Interviewer: What is the target, and where does the binder sit on it?

Designer: It is a four helix bundle protein from Idiomarina. The site is mostly helical, with nonpolar patches flanked by polar and charged side chains. Every structure here is a computed model, and every binding outcome is a prediction drawn from those models.

Interviewer: The target sequence is: MSYKKLRVWQGAMEIAVEVLRLAEPCRNFALVDQIRRSAISVPSNIAEGITRESEKEKNHFLNIAKASNAELETQLLIAMELGYFEQDVCKRLLQQQQKVNFQLHHLKNKVALKARPT

The starting design, a 91-residue minibinder, is: SLRTIALNRGLKGIAQADDAEELEINYGAHQRSAELFIEVLEHRIEKAKKKGTKKAKKRIKDLRRQIKDIRKDMKKAEKRFKRRQKELKKQ

Predicted structure:
């Protein structure tokens, strides 16, 4: 199954693209570099997880995607508090990030269920 | 607060980890996030010290209390990590 059809990957990509555009004028902010890396890591690790064949490899990459998404939450909260990004934009990104978090939880459960006979 | 919600979500991820690798990943992410929150609060304390006003001194006291609370959360996370680690070894 192509990972590009998954809503969780599409949502993570939308967040990554928006974060990269917001970060473009902020070249001197180390926090913004961390945000950029975390935002890219989420869809990248979803794609890795989906393309691997073994449940163990899928679980490994999906765990990294979930952790990267959690770190992104912290970094966006700090960026909003420090005023690096506009508050309404940060709040919208945080809502999208929480939706991705929920979808990652369900995707991981689906991978685990496929590995078990019914 | 949004910080408290984020930290509580991290504590749940440690308690609910299904294997040792997930546990390590979730614990590491939680502790890194907590440390980043502390770093920001410490920076705000240093800025407030430069102002020297009565309001700034009260703010420093509150910020220090918040740092202590986050450090307590980090210790709670460590205890949950060790407990969950033992539980997974019994499986």
């Amino acid at each position: 199954m192509s990972y590009k059809k998954l809503r969780v990957w599409q949502g993570a990509m939308e967040i990554a693209v928006e974060v990269l555009r917001l970060a473009e004028p902020c070249r001197n902010f180390a926090l913004v570099d961390q945000i950029r890396r975390s935002a890219i890591s989420v869809p990248s690790n979803i794609a890795e997880g989906i393309t691997r064949e073994s449940e163990k490899e899928k679980n490994h990459f999906l765990n990294i995607a979930k952790a990267s998404n959690a770190e992104l939450e912290t970094q966006l909260l700090i960026a909003m508090e420090l005023g690096y990004f506009e508050q309404d934009v940060c709040k919208r990104l945080l809502q999208q990030q929480q939706k991705v978090n929920f979808q990652l939880h369900h995707l991981k459960n689906k991978v685990a269920l496929k590995a078990r006979p019914t | 607060s949004l910080r408290t919600i984020a930290l509580n979500r991290g504590l749940k991820g440690i308690a609910q980890a299904d294997d040792a690798e997930e546990l390590e990943i979730n614990y590491g992410a939680h502790q890194r996030s907590a440390e980043l929150f502390i770093e920001v609060l410490e920076h705000r304390i240093e800025k407030a010290k430069k102002k020297g006003t009565k309001k700034a001194k009260k703010r420093i006291k509150d910020l220090r209390r918040q740092i202590k609370d986050i450090r307590k959360d980090m210790k709670k996370a460590e205890k949950r990590f060790k407990r969950r680690q033992k539980e997974l070894k019994k499986q």

How do the two meet?

Designer: Through the binder's first two helices. On the first, L2 rests against target L77, while A6 and R9 meet target E73. The second runs from target H60 and N63, past A67, E71 and T74, to I78 and L82. This design is our initial running best.

Interviewer: What happens with A6V?

Designer: The modelled interaction gets stronger. Alanine at this first-helix position lies against target E73, whereas valine lies against T74. Binder L2 also gains contact with target I78 and E81, and binder I25 with I64. Valine's extra methyl groups plausibly suit the methyl of threonine and help the helix settle. A6V enters the running best.

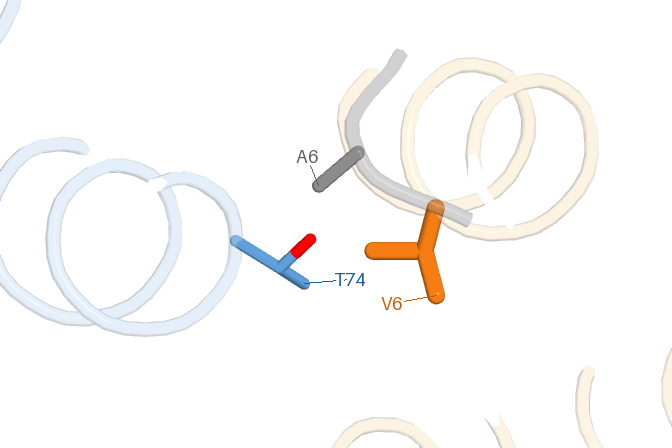
A6V near target T74, with the old binder laid onto the new pose; the old side chain is gray, the new one orange and target residues blue. Only one of the repeated predictions is pictured each time, with dashes for its possible hydrogen bonds; some don't hold up in repeat predictions, and the text doesn't count them.

Interviewer: And S33R?

Designer: It makes the modelled interaction much weaker, so serine stays. S33, on the binder's second helix, sits against target T74. With arginine, the prediction finds no reliable arrangement for the complex. I infer that the helices approach too closely here for such a long, charged side chain.

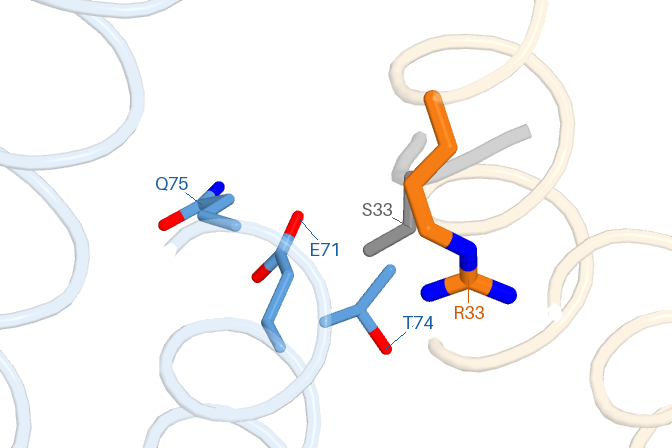
S33R with target E71, T74 and Q75.

Interviewer: How does N26M fare?

Designer: The predicted interaction gets weaker, and the substitution is dropped. This second-helix asparagine only grazes target A67, and methionine does little more, brushing K66 and A67. Elsewhere, binder D19 gains a salt bridge to target K108, but binder L2, R32 and L36 lose nonpolar contact with target I78, E71 and A30, respectively. The longer side chain may disturb the fit while burying little itself.

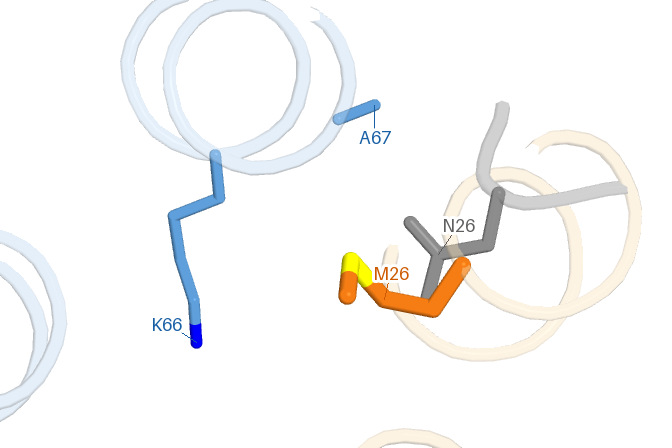
N26M with target K66 and A67.

Interviewer: What about D18W+D19H+R44F?

Designer: The modelled interaction is far weaker, and none of these is kept. The binder's loop residues D18 and D19 lie at the fringe, near target K108 and N59. R44, on the second helix, hydrogen bonds to the backbone of target L82, which a phenylalanine side chain cannot do. That loss could matter, but the variant has no dependable placement and the substitutions come together, so blame can't be assigned.

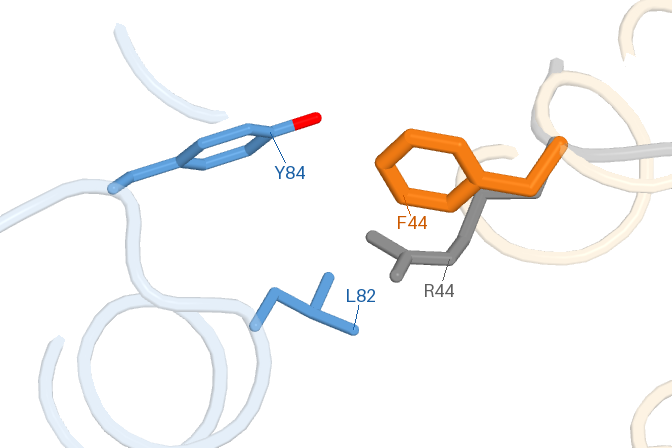
R44F with target L82 and Y84.

Interviewer: What does A29I do?

Designer: It sharply weakens the modelled interaction, and alanine remains. Binder A29, on the second helix, nestles against target A67. Two facing alanines let helices come very close, and branched isoleucine probably holds them apart. The prediction can no longer place the binder with any certainty.

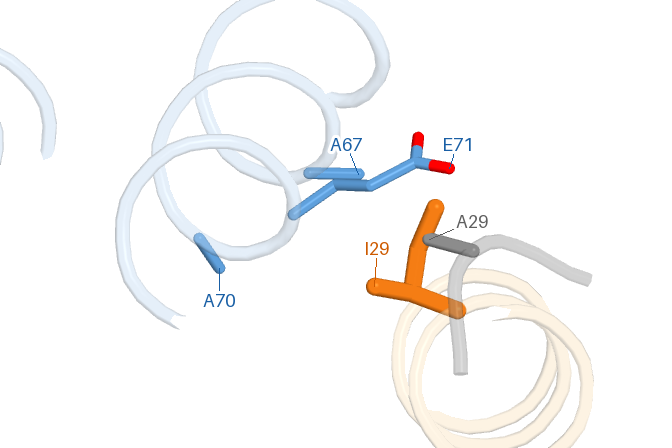
A29I with target A67, A70 and E71.

Interviewer: And R32G?

Designer: The predicted interaction becomes much weaker, so the running best keeps arginine. Binder R32 lies along target E71 and forms a salt bridge with it, while the glycine variant yields no trustworthy complex. Glycine removes both the charge and the side chain's surface, and it may also loosen the second helix.

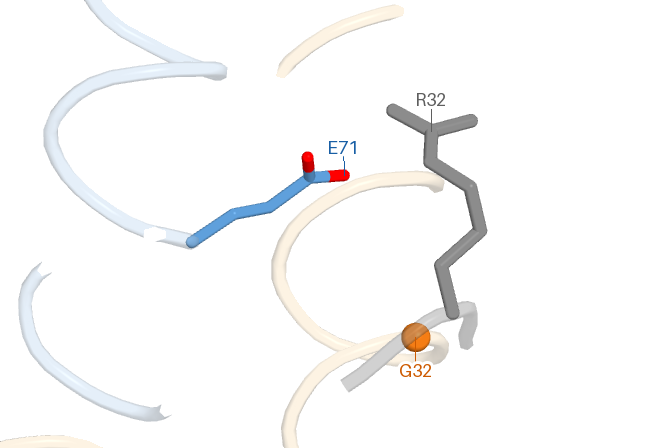
R32G with target E71.

Interviewer: How does R9S+D19H+F37N come out?

Designer: Far weaker in the model, and it is set aside. Binder R9 makes a salt bridge with target E73, D19 skims N59, and F37 rests on I78. After the substitutions, no convincing binding arrangement emerges. Serine cannot supply the charge, and asparagine is a poor partner for isoleucine, so either could hurt, but this variant separates neither from D19H.

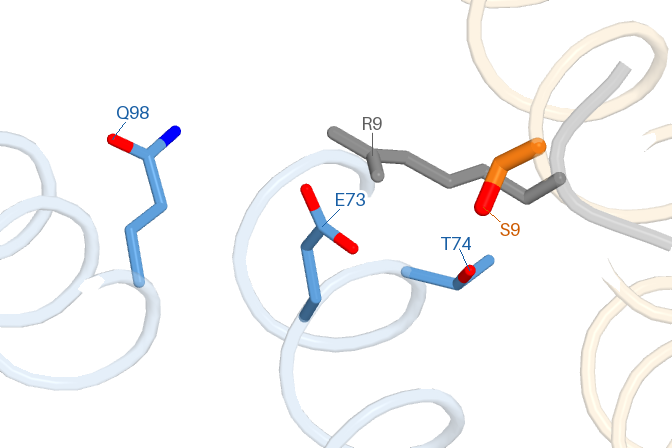
R9S with target E73, T74 and Q98.

Interviewer: What about E35N?

Designer: The modelled interaction gets stronger, and E35N joins A6V in the running best. Neither glutamate nor asparagine at this second-helix position touches the target consistently, so contacts don't explain the gain. Removing a negative charge might help near an acidic patch, but that is conjecture.

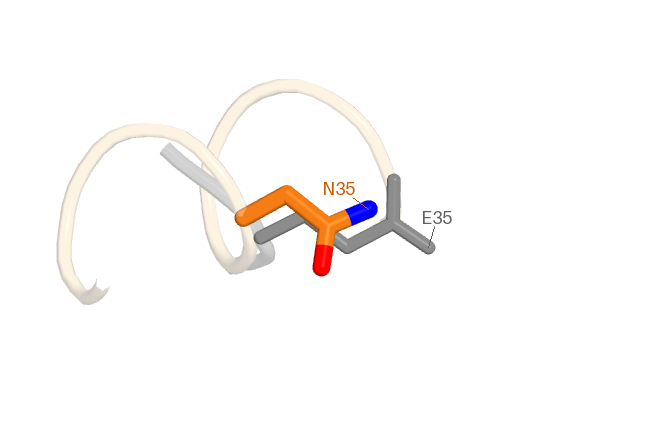
E35N, with no target residue close enough to be drawn.

Interviewer: And E46K?

Designer: This strengthens the modelled interaction, so the running best becomes A6V+E35N+E46K. The position is further along the binder's second helix and makes no lasting contact with the target before or after. Reversing its charge could act at a distance or within the binder, but the contacts offer no explanation.

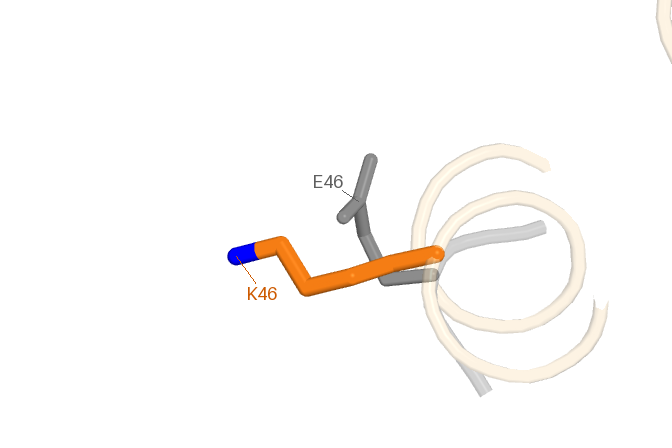
E46K, with no target residue near enough to be shown.

Interviewer: What happens with N26M+D62A+D73A?

Designer: The predicted interaction weakens greatly, and all of them are discarded. Methionine now lies against target K66, A67 and A70, where asparagine only brushed A67. Binder positions 62 and 73, on the third helix, stay clear of the target. Although binder I5 gains contact with target L77 and E81, binder L2 loses L77, V6 loses T74 and I25 loses N63. New contacts may thus come at the cost of established ones, though the alanines could also contribute.

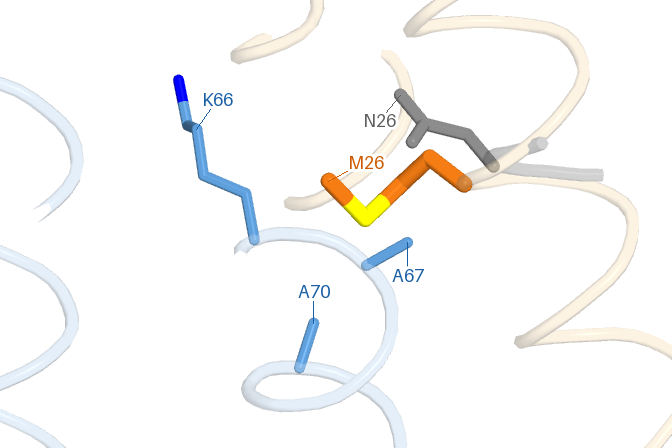
N26M with target K66, A67 and A70.

Interviewer: How about V6Y+F37A+E39D?

Designer: The modelled interaction is much weaker, leaving the running best unchanged. Binder V6 fits against target T74 and I78, F37 against I78 and L82, and E39 against A30. None of their replacements keeps a consistent contact, and binder A29 and R32 also lose close contact with target A67 and E71. Tyrosine may be too bulky, and alanine and aspartate too short, but their separate effects are unknown.

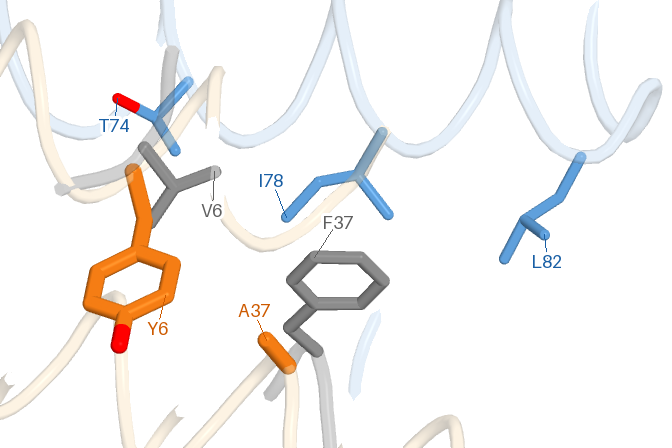
F37A and V6Y with target T74, I78 and L82.

Interviewer: What does L41N do?

Designer: It leaves the modelled interaction far weaker, so leucine is retained. Binder L41 has only a glancing contact with target L82. Asparagine loses that, and the hydrogen bond from binder R44 to the L82 backbone disappears too. So small a contact hardly accounts for so large a drop. Leucine may support this stretch of the second helix, whereas asparagine is polar and less suited to helices.

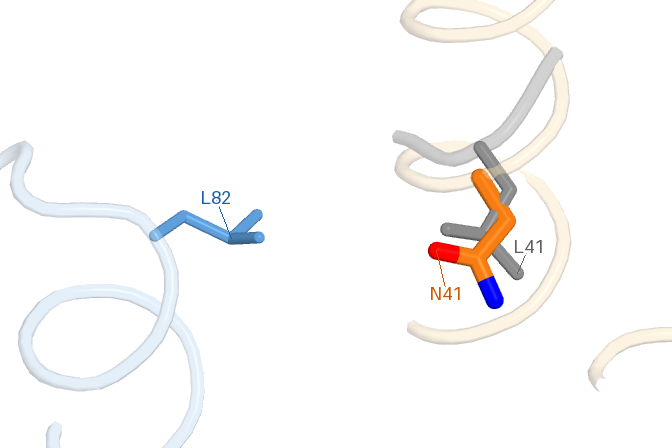
L41N with target L82.

Interviewer: And E21T+I25V+R44F?

Designer: The predicted interaction gets much weaker, and nothing carries forward. In the running best, binder E21 hydrogen bonds to target H60, I25 rests against N63 and I64, and R44 hydrogen bonds to Y84 and the L82 backbone. The variant's position on the target is too uncertain to read. Threonine and valine shorten the reach at one end of the second helix, and phenylalanine removes a hydrogen bond donor at the other, so there are several possible causes.

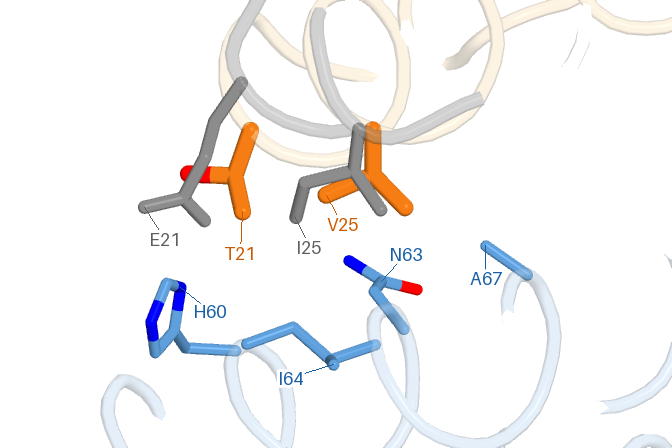
I25V and E21T with target H60, N63, I64 and A67.

Interviewer: What about I25L by itself?

Designer: The modelled interaction gets weaker, so isoleucine stays in the running best. Leucine meets the same target residues, N63 and I64, while binder D19 and E21 gain hydrogen bonds to target N59 and N63. The two side chains are equal in size and differ in branching, but the contacts don't account for the decline.

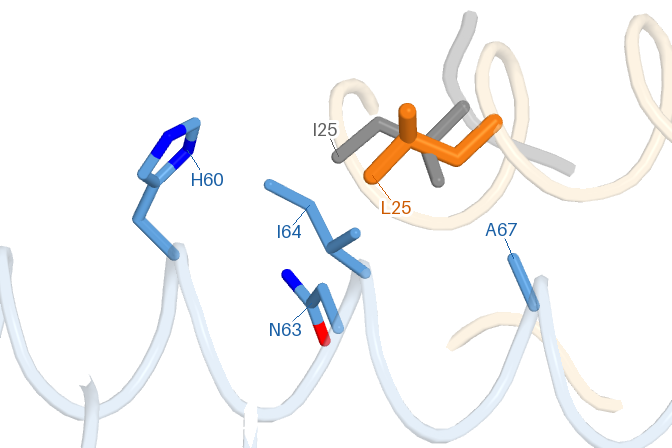
I25L with target H60, N63, I64 and A67.

Interviewer: How does N26M alone fare on the present running best?

Designer: It greatly weakens the modelled interaction and is not adopted. Methionine makes fuller contact with target A67 than asparagine does, but the binder shifts. Binder E22 gains a salt bridge to target K66, L36 trades target A30 and Q34 for I78, and R32 loses its close fit along E71. Every variant containing M26 fares worse, which suggests that it unsettles the second helix's position.

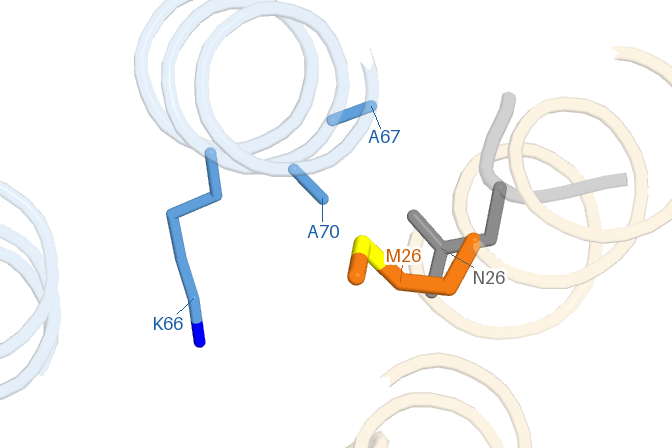
N26M with target K66, A67 and A70.

Interviewer: And D18E+I25L+H43D?

Designer: The modelled interaction gets stronger, and all three enter the running best. Binder position 18 still just reaches target K108, and L25 keeps N63 and I64. D43, on the second helix, grazes target N28, where histidine grazed both N28 and Y84. Binder R9 gains hydrogen bonds to target T74 and the A70 backbone, which may help. Since I25L alone is unfavorable on this same background, the gain appears to need D18E, H43D or both.

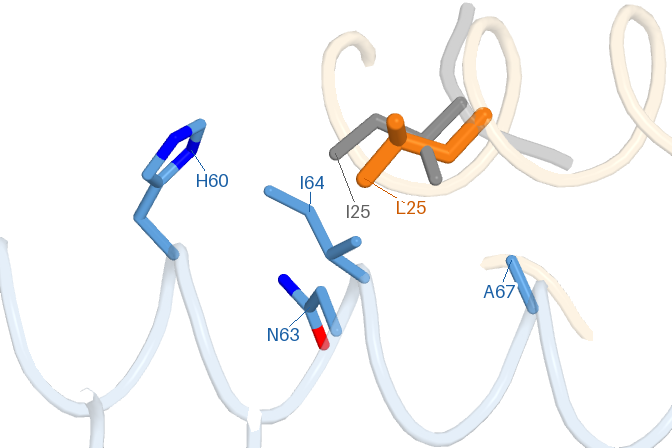
I25L with target H60, N63, I64 and A67.

Interviewer: Which design is best overall?

Designer: That one, A6V+D18E+I25L+E35N+H43D+E46K. It is predicted to interact far more strongly than the starting design, and its interface is modelled with confidence.

Its sequence is: SLRTIVLNRGLKGIAQAEDAEELELNYGAHQRSANLFIEVLEDRIKKAKKKGTKKAKKRIKDLRRQIKDIRKDMKKAEKRFKRRQKELKKQ

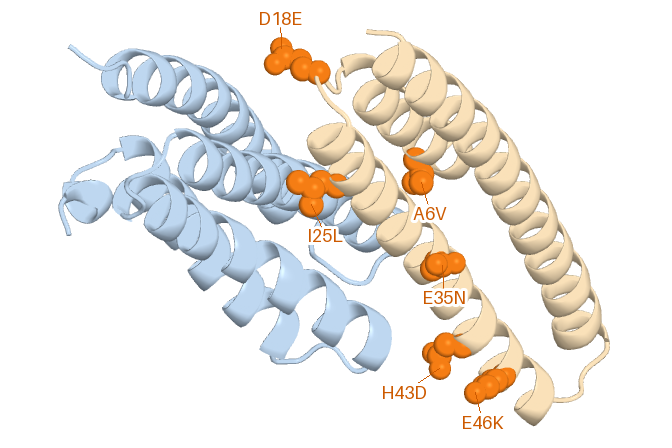
The whole final complex, with the target pale blue, the binder pale orange and the side chains that differ from the start as orange spheres.

Interviewer: So what does this target want from a binder?

Designer: The predictions favor nonpolar side chains over target T74, I78 and L82, supplied by binder L2, V6, F37 and V40, with valine preferred to alanine at 6. Binder L36 covers target A30 and L31, and a nonpolar residue at 25 covers I64. Where the helices come close, they favor small residues, with binder A29 facing target A67 and S33 facing T74.

Polar partners surround these contacts. Binder R32 pairs with target E71, R9 with E73, E21 with H60 and N63, E22 with K108, and R44 with the L82 backbone. Of these, only R32 is tested alone, so the others rest on weaker evidence. Away from the interface, the predictions favor binder N35 and K46 over glutamates, for unclear reasons.

They disfavor bulk at binder positions 29 and 33, methionine at 26, glycine at 32 and asparagine at 41. On this surface, an added contact seems to help only when the rest of the binder keeps its fit.